Reading a nanobody interface on a phenylalanine-rich patch, one edit at a time

Three phenylalanines in a row are the first thing to notice about this site. They stand exposed on the target, a chalcone isomerase family protein from a Calditrichota bacterium, with a lysine just before them and a helix carrying both acidic and basic residues close by. A binder here has to satisfy greasy aromatic rings and charged groups side by side.

Target sequence: MLNRITLRTVACLAFFLFGAALQAQEMVKESATGVEFPEAITISHGDNEYQLHVTGTAVRKKFFFQVYGVAHYMEDAGSYKSAKEARKAALEDGKAKEIVMSFVRDVGGDKIKDAFDEAFQTNMSAAERETAKADMATVLGYFSGEAKEDNQYGFRWLPGGVLITVIEGEEKPAVVSVPMAKALWSAWLGDDAVVDANAMVSRIVE

The binder is a nanobody, and both chains are numbered sequentially as shown, not by an antibody scheme.

Starting binder: DVQLVESGGGLVQPGGSLRLSCAASESPVSIYDMAWYRQGPGEQRELVAVITREGSINYADSVKGRFTISRDNAKNMVYLLMSNLRPEDTAVYYCNRDGKPPWGQGTQVTVSS

The two are predicted to dock like this:
Amino acid sequence: MLNRITLRTVACLAFFLFGAALQAQEMVKESATGVEFPEAITISHGDNEYQLHVTGTAVRKKFFFQVYGVAHYMEDAGSYKSAKEARKAALEDGKAKEIVMSFVRDVGGDKIKDAFDEAFQTNMSAAERETAKADMATVLGYFSGEAKEDNQYGFRWLPGGVLITVIEGEEKPAVVSVPMAKALWSAWLGDDAVVDANAMVSRIVE
Amino acid sequence: DVQLVESGGGLVQPGGSLRLSCAASESPVSIYDMAWYRQGPGEQRELVAVITREGSINYADSVKGRFTISRDNAKNMVYLLMSNLRPEDTAVYYCNRDGKPPWGQGTQVTVSS
């Protein structure tokens, strides 16, 4: 019996009797965990609407455990000649991007905060951390509860360093900081990524 | 930086037992996930046992039932009790926090008749 996992994203996936323009959503599977992600998502913010496409997926492991499957999304990604070029592009401000984590086990909120704080400590200068200190505390504060198996957590990085935390479909108030957004993206796409960073962009590499 | 010092290795015959010790000098072992890894000749370092800060314990299949990880928060120590040792357990054993560098010098375990 195939285990159906419902992914909570902004995309709609349905087969219905009504003539509404509902179509089967193409899904992309992260190979290690089997978690499925919509190939495309739509983000609304203010008067803007962004159409994003998955650039790749990877697994986060810790010790003996798979922790989550993760997908990266970007608007107007195009194609790149190498994973290095694609990752560099994904780490720059200017295009709307999203990271979605789909947990395959329970994780305590303190471990989640520690992981994201470590991303800030590793990938921001001391001056950048001092400037963003209040915004860092705000974002870390969103992770007060336990992430349950099948929960989805994520971040949206919109042009101008608009960083939106999303927890189980609930958008949290945005903060504005290009250094913070870059630091978080580096956790998955940087040189010291916690996943296979090339896998996060493999769908946009020629 | 946290300094972790491994000790208790040595030469032992198959079927024998050893207890490895890991002394932490800079930070309490109680606030980290603590692990033992091993690296045999020409091999990649592999995870052997973990005790999480919440107290959950897991082992590699190859050592389950023979090895026991424990933690003494008062002494700031982590231990690996190894029983029924086999030649394939021969390796340098490393104590580690959170599964990340830096790595100590480790302690050699040699199982040989």

On the target, the aromatic run is Phe63, Phe64 and Phe65, with Lys62 before it; the helices supply Asp110, Lys111 and Glu118. On the starting binder, Leu47 and Val50 lie against Phe63 and Phe64, Asn58 covers Phe64 and Phe65, Asp33 pairs with Lys111, and Lys100 pairs with Glu118. Nothing here has been measured in a lab: the structures are computed, and so is every outcome, judged by how a structure prediction model rates the interface. Each trial starts from the working design, meaning the best so far.

Trial 1 edits Gly99 to Asp, in the binder's CDR3. Predicted affinity is higher, and the edit is carried forward. Gly99 makes only slight contact with Phe63. Asp99 rests against Lys62 and Phe63, and its side chain hydrogen-bonds to the backbone of Phe63. Binder residues Asp33 and Asp98 also gain contact with Lys62, and Tyr37 with Phe63. A likely reason is charge: an acid suits the neighborhood of a lysine.

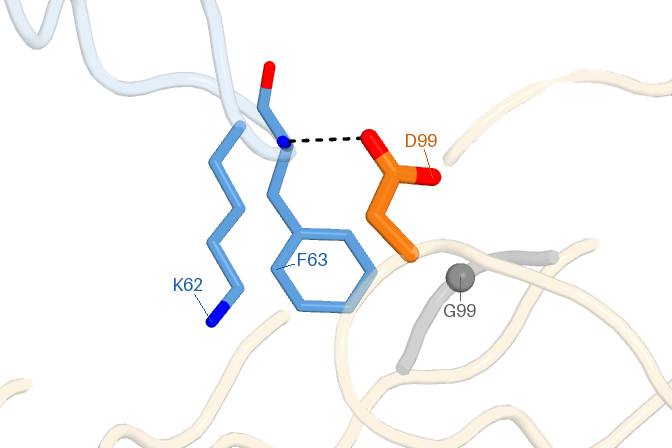
Close-up of Gly99 to Asp, with the old side chain in gray, the new one in orange, and target residues Lys62 and Phe63 in blue. The close-ups each come from a single predicted structure, whose polar contacts are dashed; the text counts only contacts that most of the models share.

Trial 2 edits Val50 to Phe, in CDR2. This version is predicted to bind more weakly, so the working design stays. Val50 sits on Phe63 and Phe64; Phe50 touches those two and Phe65 as well. Around it, though, Tyr37 loses Phe63, Arg53 loses Lys111, and Asp98 loses its salt bridge with Lys62, while Arg97 gains one with Glu118. The larger ring probably costs more in its surroundings than it earns.

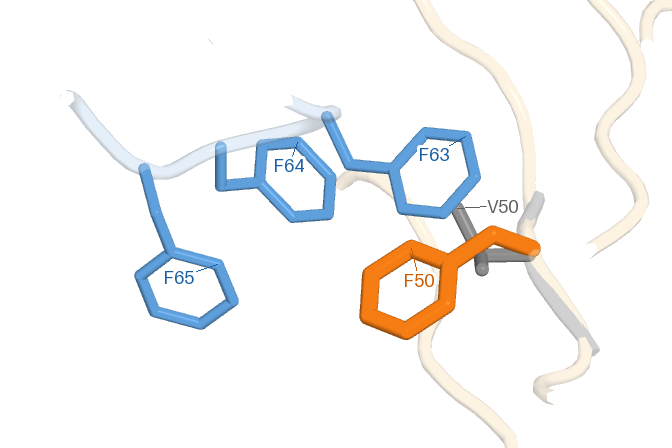
Close-up of Val50 to Phe, the old binder laid onto the new pose, with target residues Phe63, Phe64 and Phe65.

Trial 3 edits Arg53 to Glu, also in CDR2. Computed binding is about level, and the edit is not kept. Arg53 lies against Lys111, a residue of its own charge, and Glu53 forms a salt bridge with that lysine instead. On charge alone this looks like an improvement, and the contacts don't explain why it brings no gain.

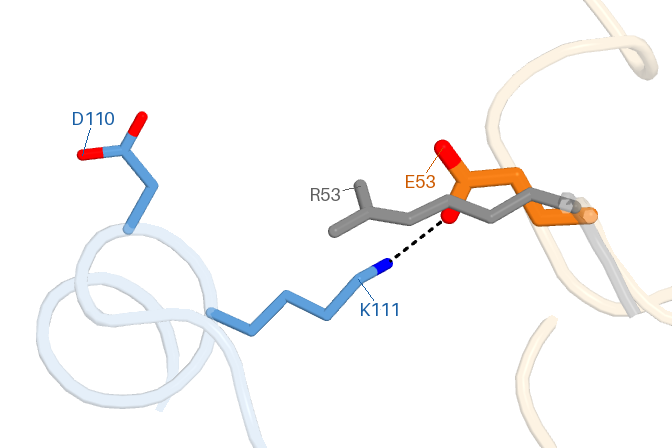
Close-up of Arg53 to Glu, with target residues Asp110 and Lys111.

Trial 4 edits Thr52 to Val, in CDR2. Predicted affinity is essentially unchanged, and the working design stands. Thr52 has no lasting contact with the target, and Val52 only grazes Phe65. So slight a contact would be expected to change little.

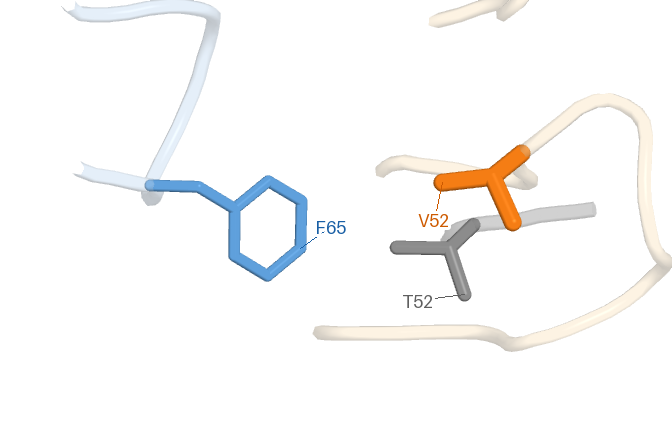
Close-up of Thr52 to Val, with target residue Phe65.

Trial 5 makes two edits in CDR3, Asp98 to Asn and Asp99 to Asn. Computed binding goes down sharply, and neither is kept. Before, Asp98 forms a salt bridge with Lys62, and Asp99 contacts Lys62 and Phe63. Afterward the model can't place the binder with confidence, so there are no new contacts to read. Asn is close to Asp in size but has no charge, which points to the lost negative charge, though the pair can't be separated.

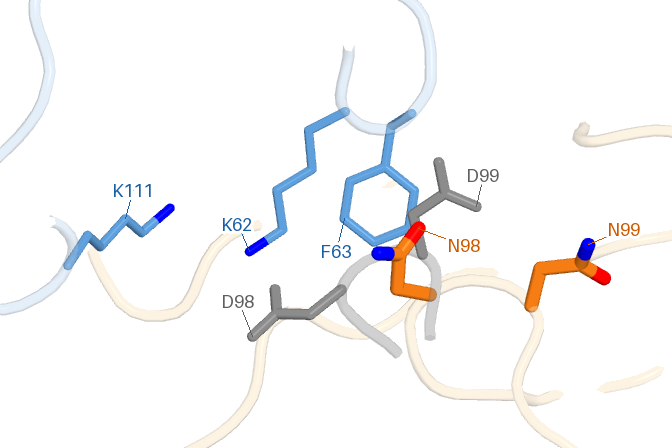
Close-up of Asp98 to Asn and Asp99 to Asn, with target residues Lys62, Phe63 and Lys111.

Trial 6 combines Tyr59 to Leu in CDR2 with Asp98 to Val and Asp99 to Val in CDR3. The variant is predicted to bind far more weakly and is dropped. Tyr59 has only a light touch on Phe64, while the two acids hold the contacts at Lys62 and Phe63 described above. Again no trustworthy placement results. Replacing two acids with greasy side chains beside a lysine is a plausible cause, but the trial doesn't isolate it.

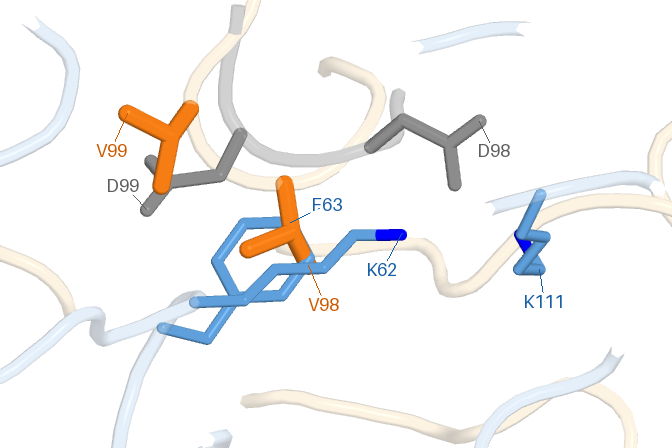
Close-up of Asp98 to Val and Asp99 to Val, the variant laid onto the earlier design's pose, with target residues Lys62, Phe63 and Lys111.

Trial 7 combines Ile31 to Arg in CDR1 with Asp99 to Asn and Lys100 to Arg in CDR3. Predicted affinity is lower, and the working design stays. Position 31 has no lasting target contact before or after. Arg100 keeps the salt bridge that Lys100 makes with Glu118, as its matching charge allows. Asn99 loses everything Asp99 held, and Asp33 and Tyr37 lose their packing on Lys62 and Phe63. The contacts point toward position 99, without proving it.

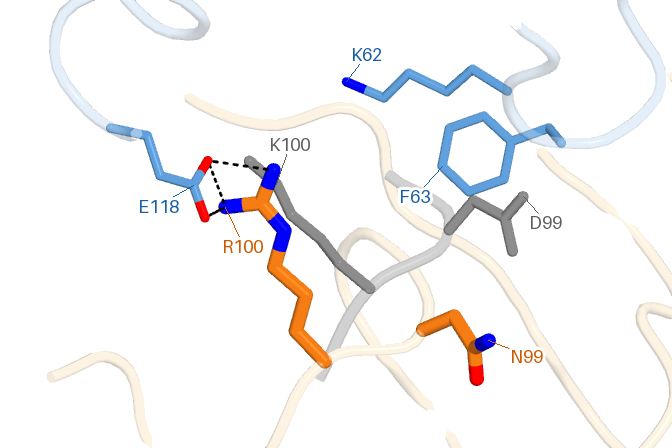
Close-up of Lys100 to Arg and Asp99 to Asn, with target residues Lys62, Phe63 and Glu118.

Trial 8 combines Thr52 to Ser and Tyr59 to Asn in CDR2 with Asp98 to Ala in CDR3. It is predicted to bind more weakly, and nothing is carried forward. Ser52 makes no more lasting contact than Thr52 did, and Asn59 still only brushes Phe64. Ala98, however, has no steady contact where Asp98 paired with Lys62, and Asp99 loses its hydrogen bond to the backbone of Phe63. A small uncharged side chain can't replace the salt bridge, which may be the main loss.

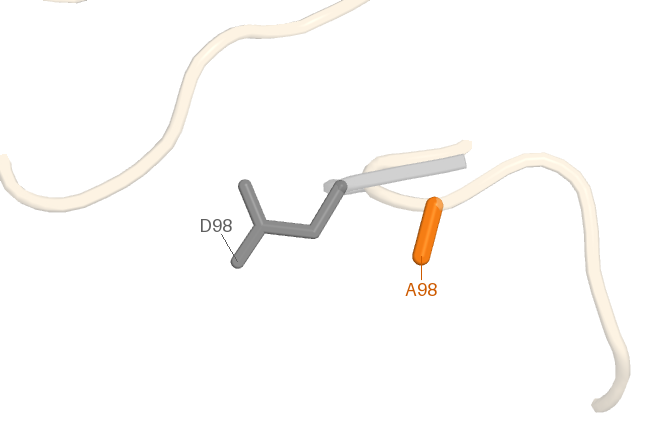
Close-up of Asp98 to Ala, the old binder laid onto the new pose, with no target residue close enough to be drawn.

Trial 9 pairs Tyr59 to Phe in CDR2 with Asp98 to Pro in CDR3. Computed binding falls a long way, and the working design stands. Phe59 touches Phe64 as lightly as Tyr59 did. Pro98 moves onto Phe63 and gives up the salt bridge with Lys62; the whole pose shifts, and Asp33 loses its own salt bridge with that lysine. Contact with a ring apparently doesn't make up for the missing charge, though two edits are in play.

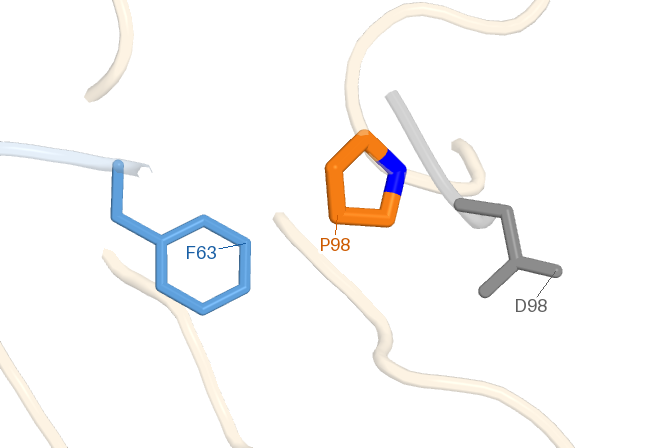
Close-up of Asp98 to Pro, the old binder laid onto the new pose, with target residue Phe63.

Trial 10 pairs Asn58 to Ala in CDR2 with Asp99 to Gly in CDR3. Predicted affinity is higher, and both edits are carried forward. Ala58 still covers Phe64 and Phe65, as Asn58 did, while Gly99 returns to a slight contact with Phe63. Ser56 gains Phe65, and the backbone of Asp98 hydrogen-bonds to Lys62; in exchange, Asp33 loses Lys62 and Ala35 loses Phe63. A small nonpolar side chain plausibly suits the rings better than a polar one. The trial alone can't divide the credit, but the working design now differs from the start only at position 58.

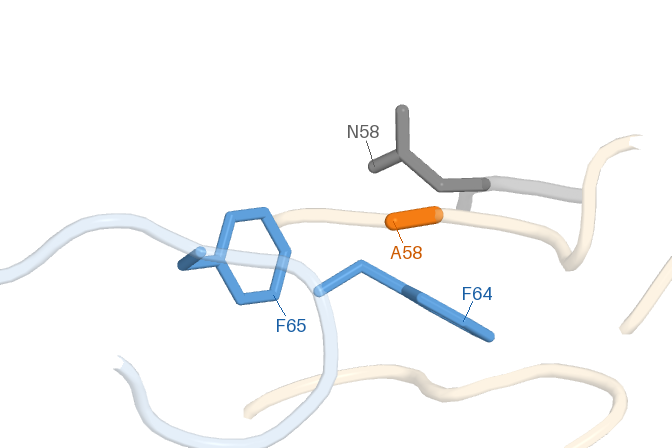
Close-up of Asn58 to Ala, with target residues Phe64 and Phe65.

Trial 11 combines Ile31 to Arg in CDR1, Val50 to Phe in CDR2 and Lys100 to Gln in CDR3. The result is predicted to bind much more weakly and is set aside. Val50 now lies on Phe63 and Phe65, and Lys100 pairs with Glu118. The variant has no reliable pose. Gln has no charge to offer Glu118, and Phe50 is bulkier than Val50; either could contribute.

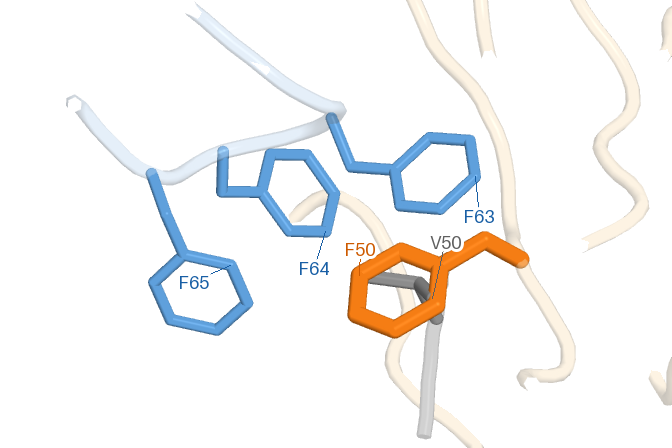
Close-up of Val50 to Phe, with target residues Phe63, Phe64 and Phe65.

Trial 12 pairs Ala58 to Trp in CDR2 with Lys100 to His in CDR3. Computed binding drops steeply, and the working design stays. Ala58 rests on Phe64 and Phe65, and Lys100 holds Glu118; with both replaced, the model finds no dependable placement. Trp is far larger than Ala, and His is less reliably charged than Lys, so the blame stays shared.

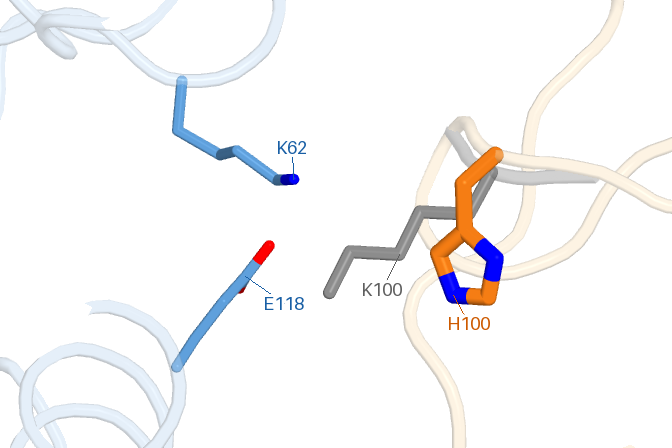
Close-up of Lys100 to His, the variant laid onto the earlier design's pose, with target residues Lys62 and Glu118.

Trial 13 tests Val50 to Phe by itself. Predicted affinity is far lower, and Val50 remains. It sits on Phe63 and Phe65, and with Phe50 the predicted pose is no longer trustworthy. Size is the likely problem, since the edit adds bulk without changing charge.

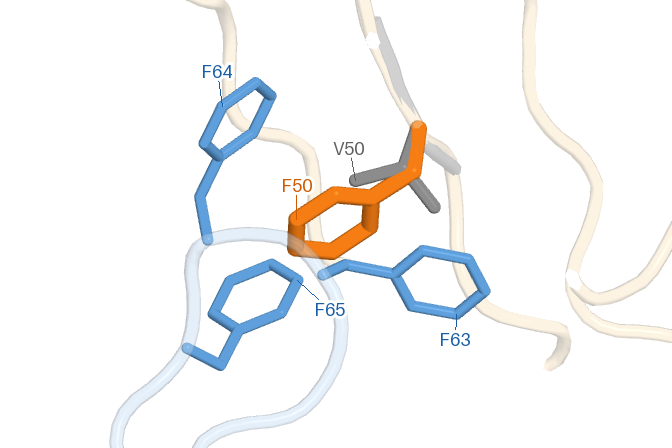
Close-up of Val50 to Phe, the variant laid onto the earlier design's pose, with target residues Phe63, Phe64 and Phe65.

Trial 14 makes two CDR2 edits, Thr52 to Leu and Ala58 to Tyr. Computed binding is about even, so neither is adopted. Leu52 contacts Phe63 where Thr52 contacted Phe65, and Tyr58 keeps both Phe64 and Phe65. Val50 trades Phe65 for Phe64, Ser56 loses Phe65, and the backbone hydrogen bond from Asp98 to Lys62 disappears. Gains and losses seem to offset each other.

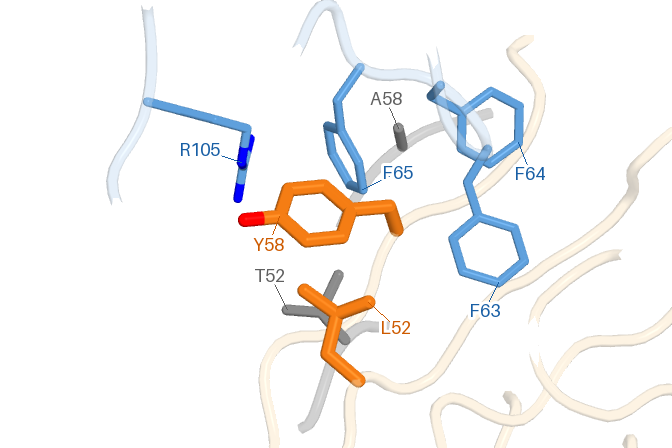
Close-up of Ala58 to Tyr and Thr52 to Leu, with target residues Phe63, Phe64, Phe65 and Arg105.

Trial 15 combines Val50 to Phe and Arg53 to Glu in CDR2 with Gly99 to Asp in CDR3. It is predicted to bind far more weakly, and the working design stands. Arg53 here pairs with Asp110, a salt bridge that Glu53, an acid facing an acid, can't make. No confident placement emerges, and Phe50 alone already gives a drop of this size, so the other two edits can't be judged.

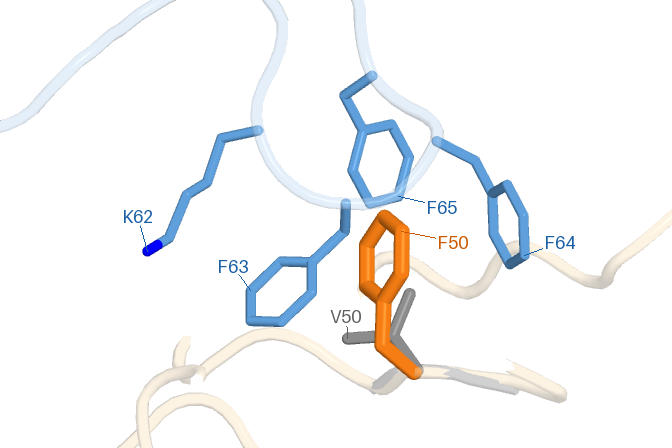
Close-up of Val50 to Phe, the variant laid onto the earlier design's pose, with target residues Lys62, Phe63, Phe64 and Phe65.

Trial 16 combines Ser56 to Ile and Tyr59 to Thr in CDR2 with Asp98 to Glu in CDR3. Predicted affinity is higher, and all three edits are carried forward. Ile56 stays on Phe65, and Thr59 touches Phe64 as lightly as Tyr59 did. Glu98 forms salt bridges with both Lys62 and Lys111, where Asp98 had only a backbone hydrogen bond to Lys62. Asp33 pairs with Lys62 again, Ala35 meets Phe63, and Val50 adds Phe64. An acid reaching two lysines is a sensible explanation, but the three edits aren't separated.

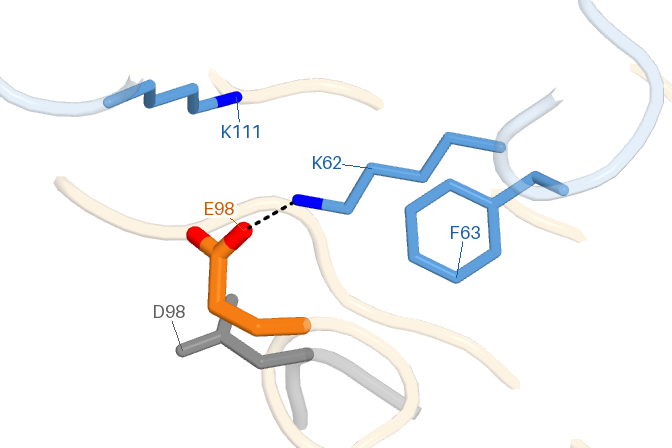
Close-up of Asp98 to Glu, with target residues Lys62, Phe63 and Lys111.

Trial 17 edits Thr52 to His, in CDR2. Computed binding goes down by a large margin, and Thr52 stays. It rests on Phe65, whereas His52 lies on Phe63. Val50 loses Phe65, and Arg53 loses its salt bridge with Asp110. A bulkier, polar ring seems to disturb its neighbors here.

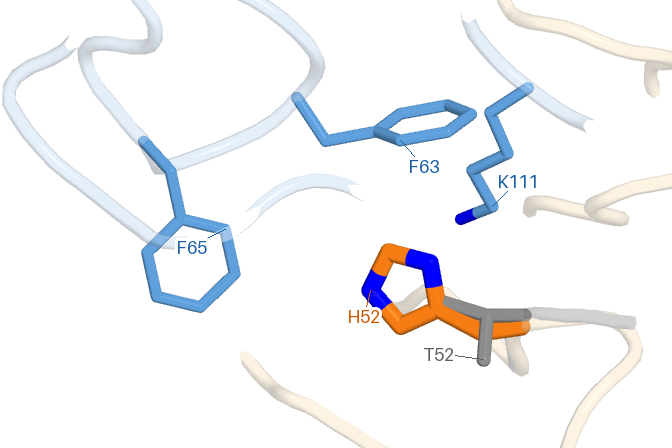
Close-up of Thr52 to His, the old binder laid onto the new pose, with target residues Phe63, Phe65 and Lys111.

Trial 18 edits Gly99 to Asp, in CDR3. It is predicted to bind more weakly, and Gly99 stays. Asp99 gains fuller contact with Phe63, but Asp33 loses its salt bridge with Lys62 and Glu98 loses the one with Lys111. With two acids already serving these lysines, a third may compete with them, which would explain why the same edit looked favorable in the starting background.

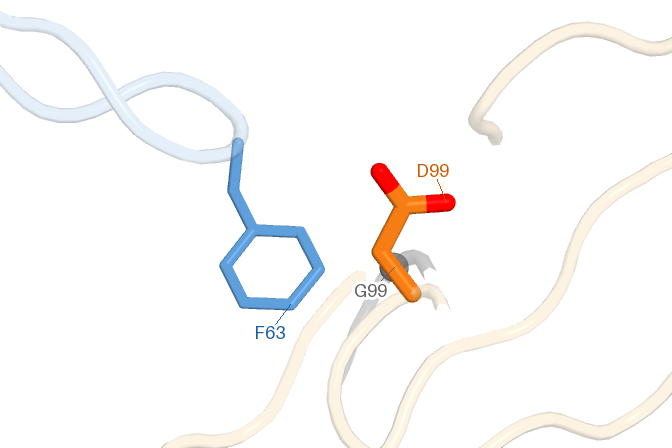
Close-up of Gly99 to Asp, with target residue Phe63.

The best design overall is the one from trial 16, carrying Ser56 to Ile, Asn58 to Ala, Tyr59 to Thr and Asp98 to Glu. Its predicted affinity is far higher than the start's, with moderate confidence in the modelled interface.

Final binder: DVQLVESGGGLVQPGGSLRLSCAASESPVSIYDMAWYRQGPGEQRELVAVITREGIIATADSVKGRFTISRDNAKNMVYLLMSNLRPEDTAVYYCNREGKPPWGQGTQVTVSS

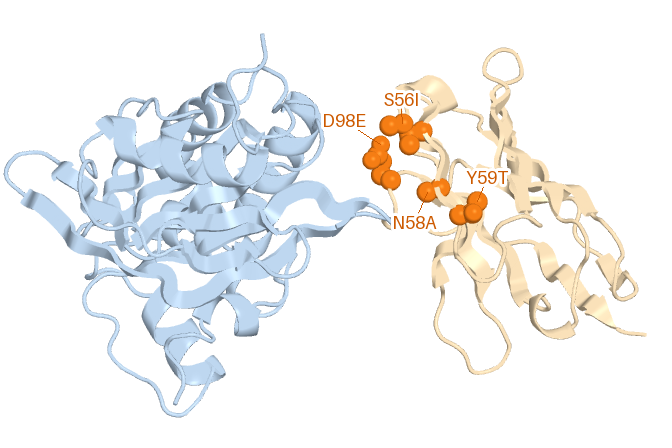
The whole final complex, target in pale blue and binder in pale orange, with the side chains that differ from the start shown as orange spheres.

What does this target want from a binder? The predictions favor compact, nonpolar side chains over the three phenylalanines: Val50 at the center, Ala58 and Ile56 toward Phe65, with Ala35, Leu47 and Ala60, none of them ever edited, filling in around them. Position 50 gives the firmest lesson, because Phe is unfavorable there in every trial, twice on its own. Position 52 tolerates Val, and Leu alongside another edit, but not His. At position 58, Ala is favored and Tyr looks tolerable, while Trp remains suspect because it was only tried with another edit.

Around the rings, charge matters. The predictions favor acids at 33 and 98 to meet Lys62 and Lys111. Asn, Val, Ala and Pro at 98 all accompany losses, though always with other edits. Position 100 wants a positive charge for Glu118: Arg keeps that salt bridge, while Gln and His appear only in failing combinations. Arg53 pairs with Asp110 in the final design, though Glu there was neutral early on. Position 99 depends on its surroundings, so an acid there is best avoided once Glu98 is in place.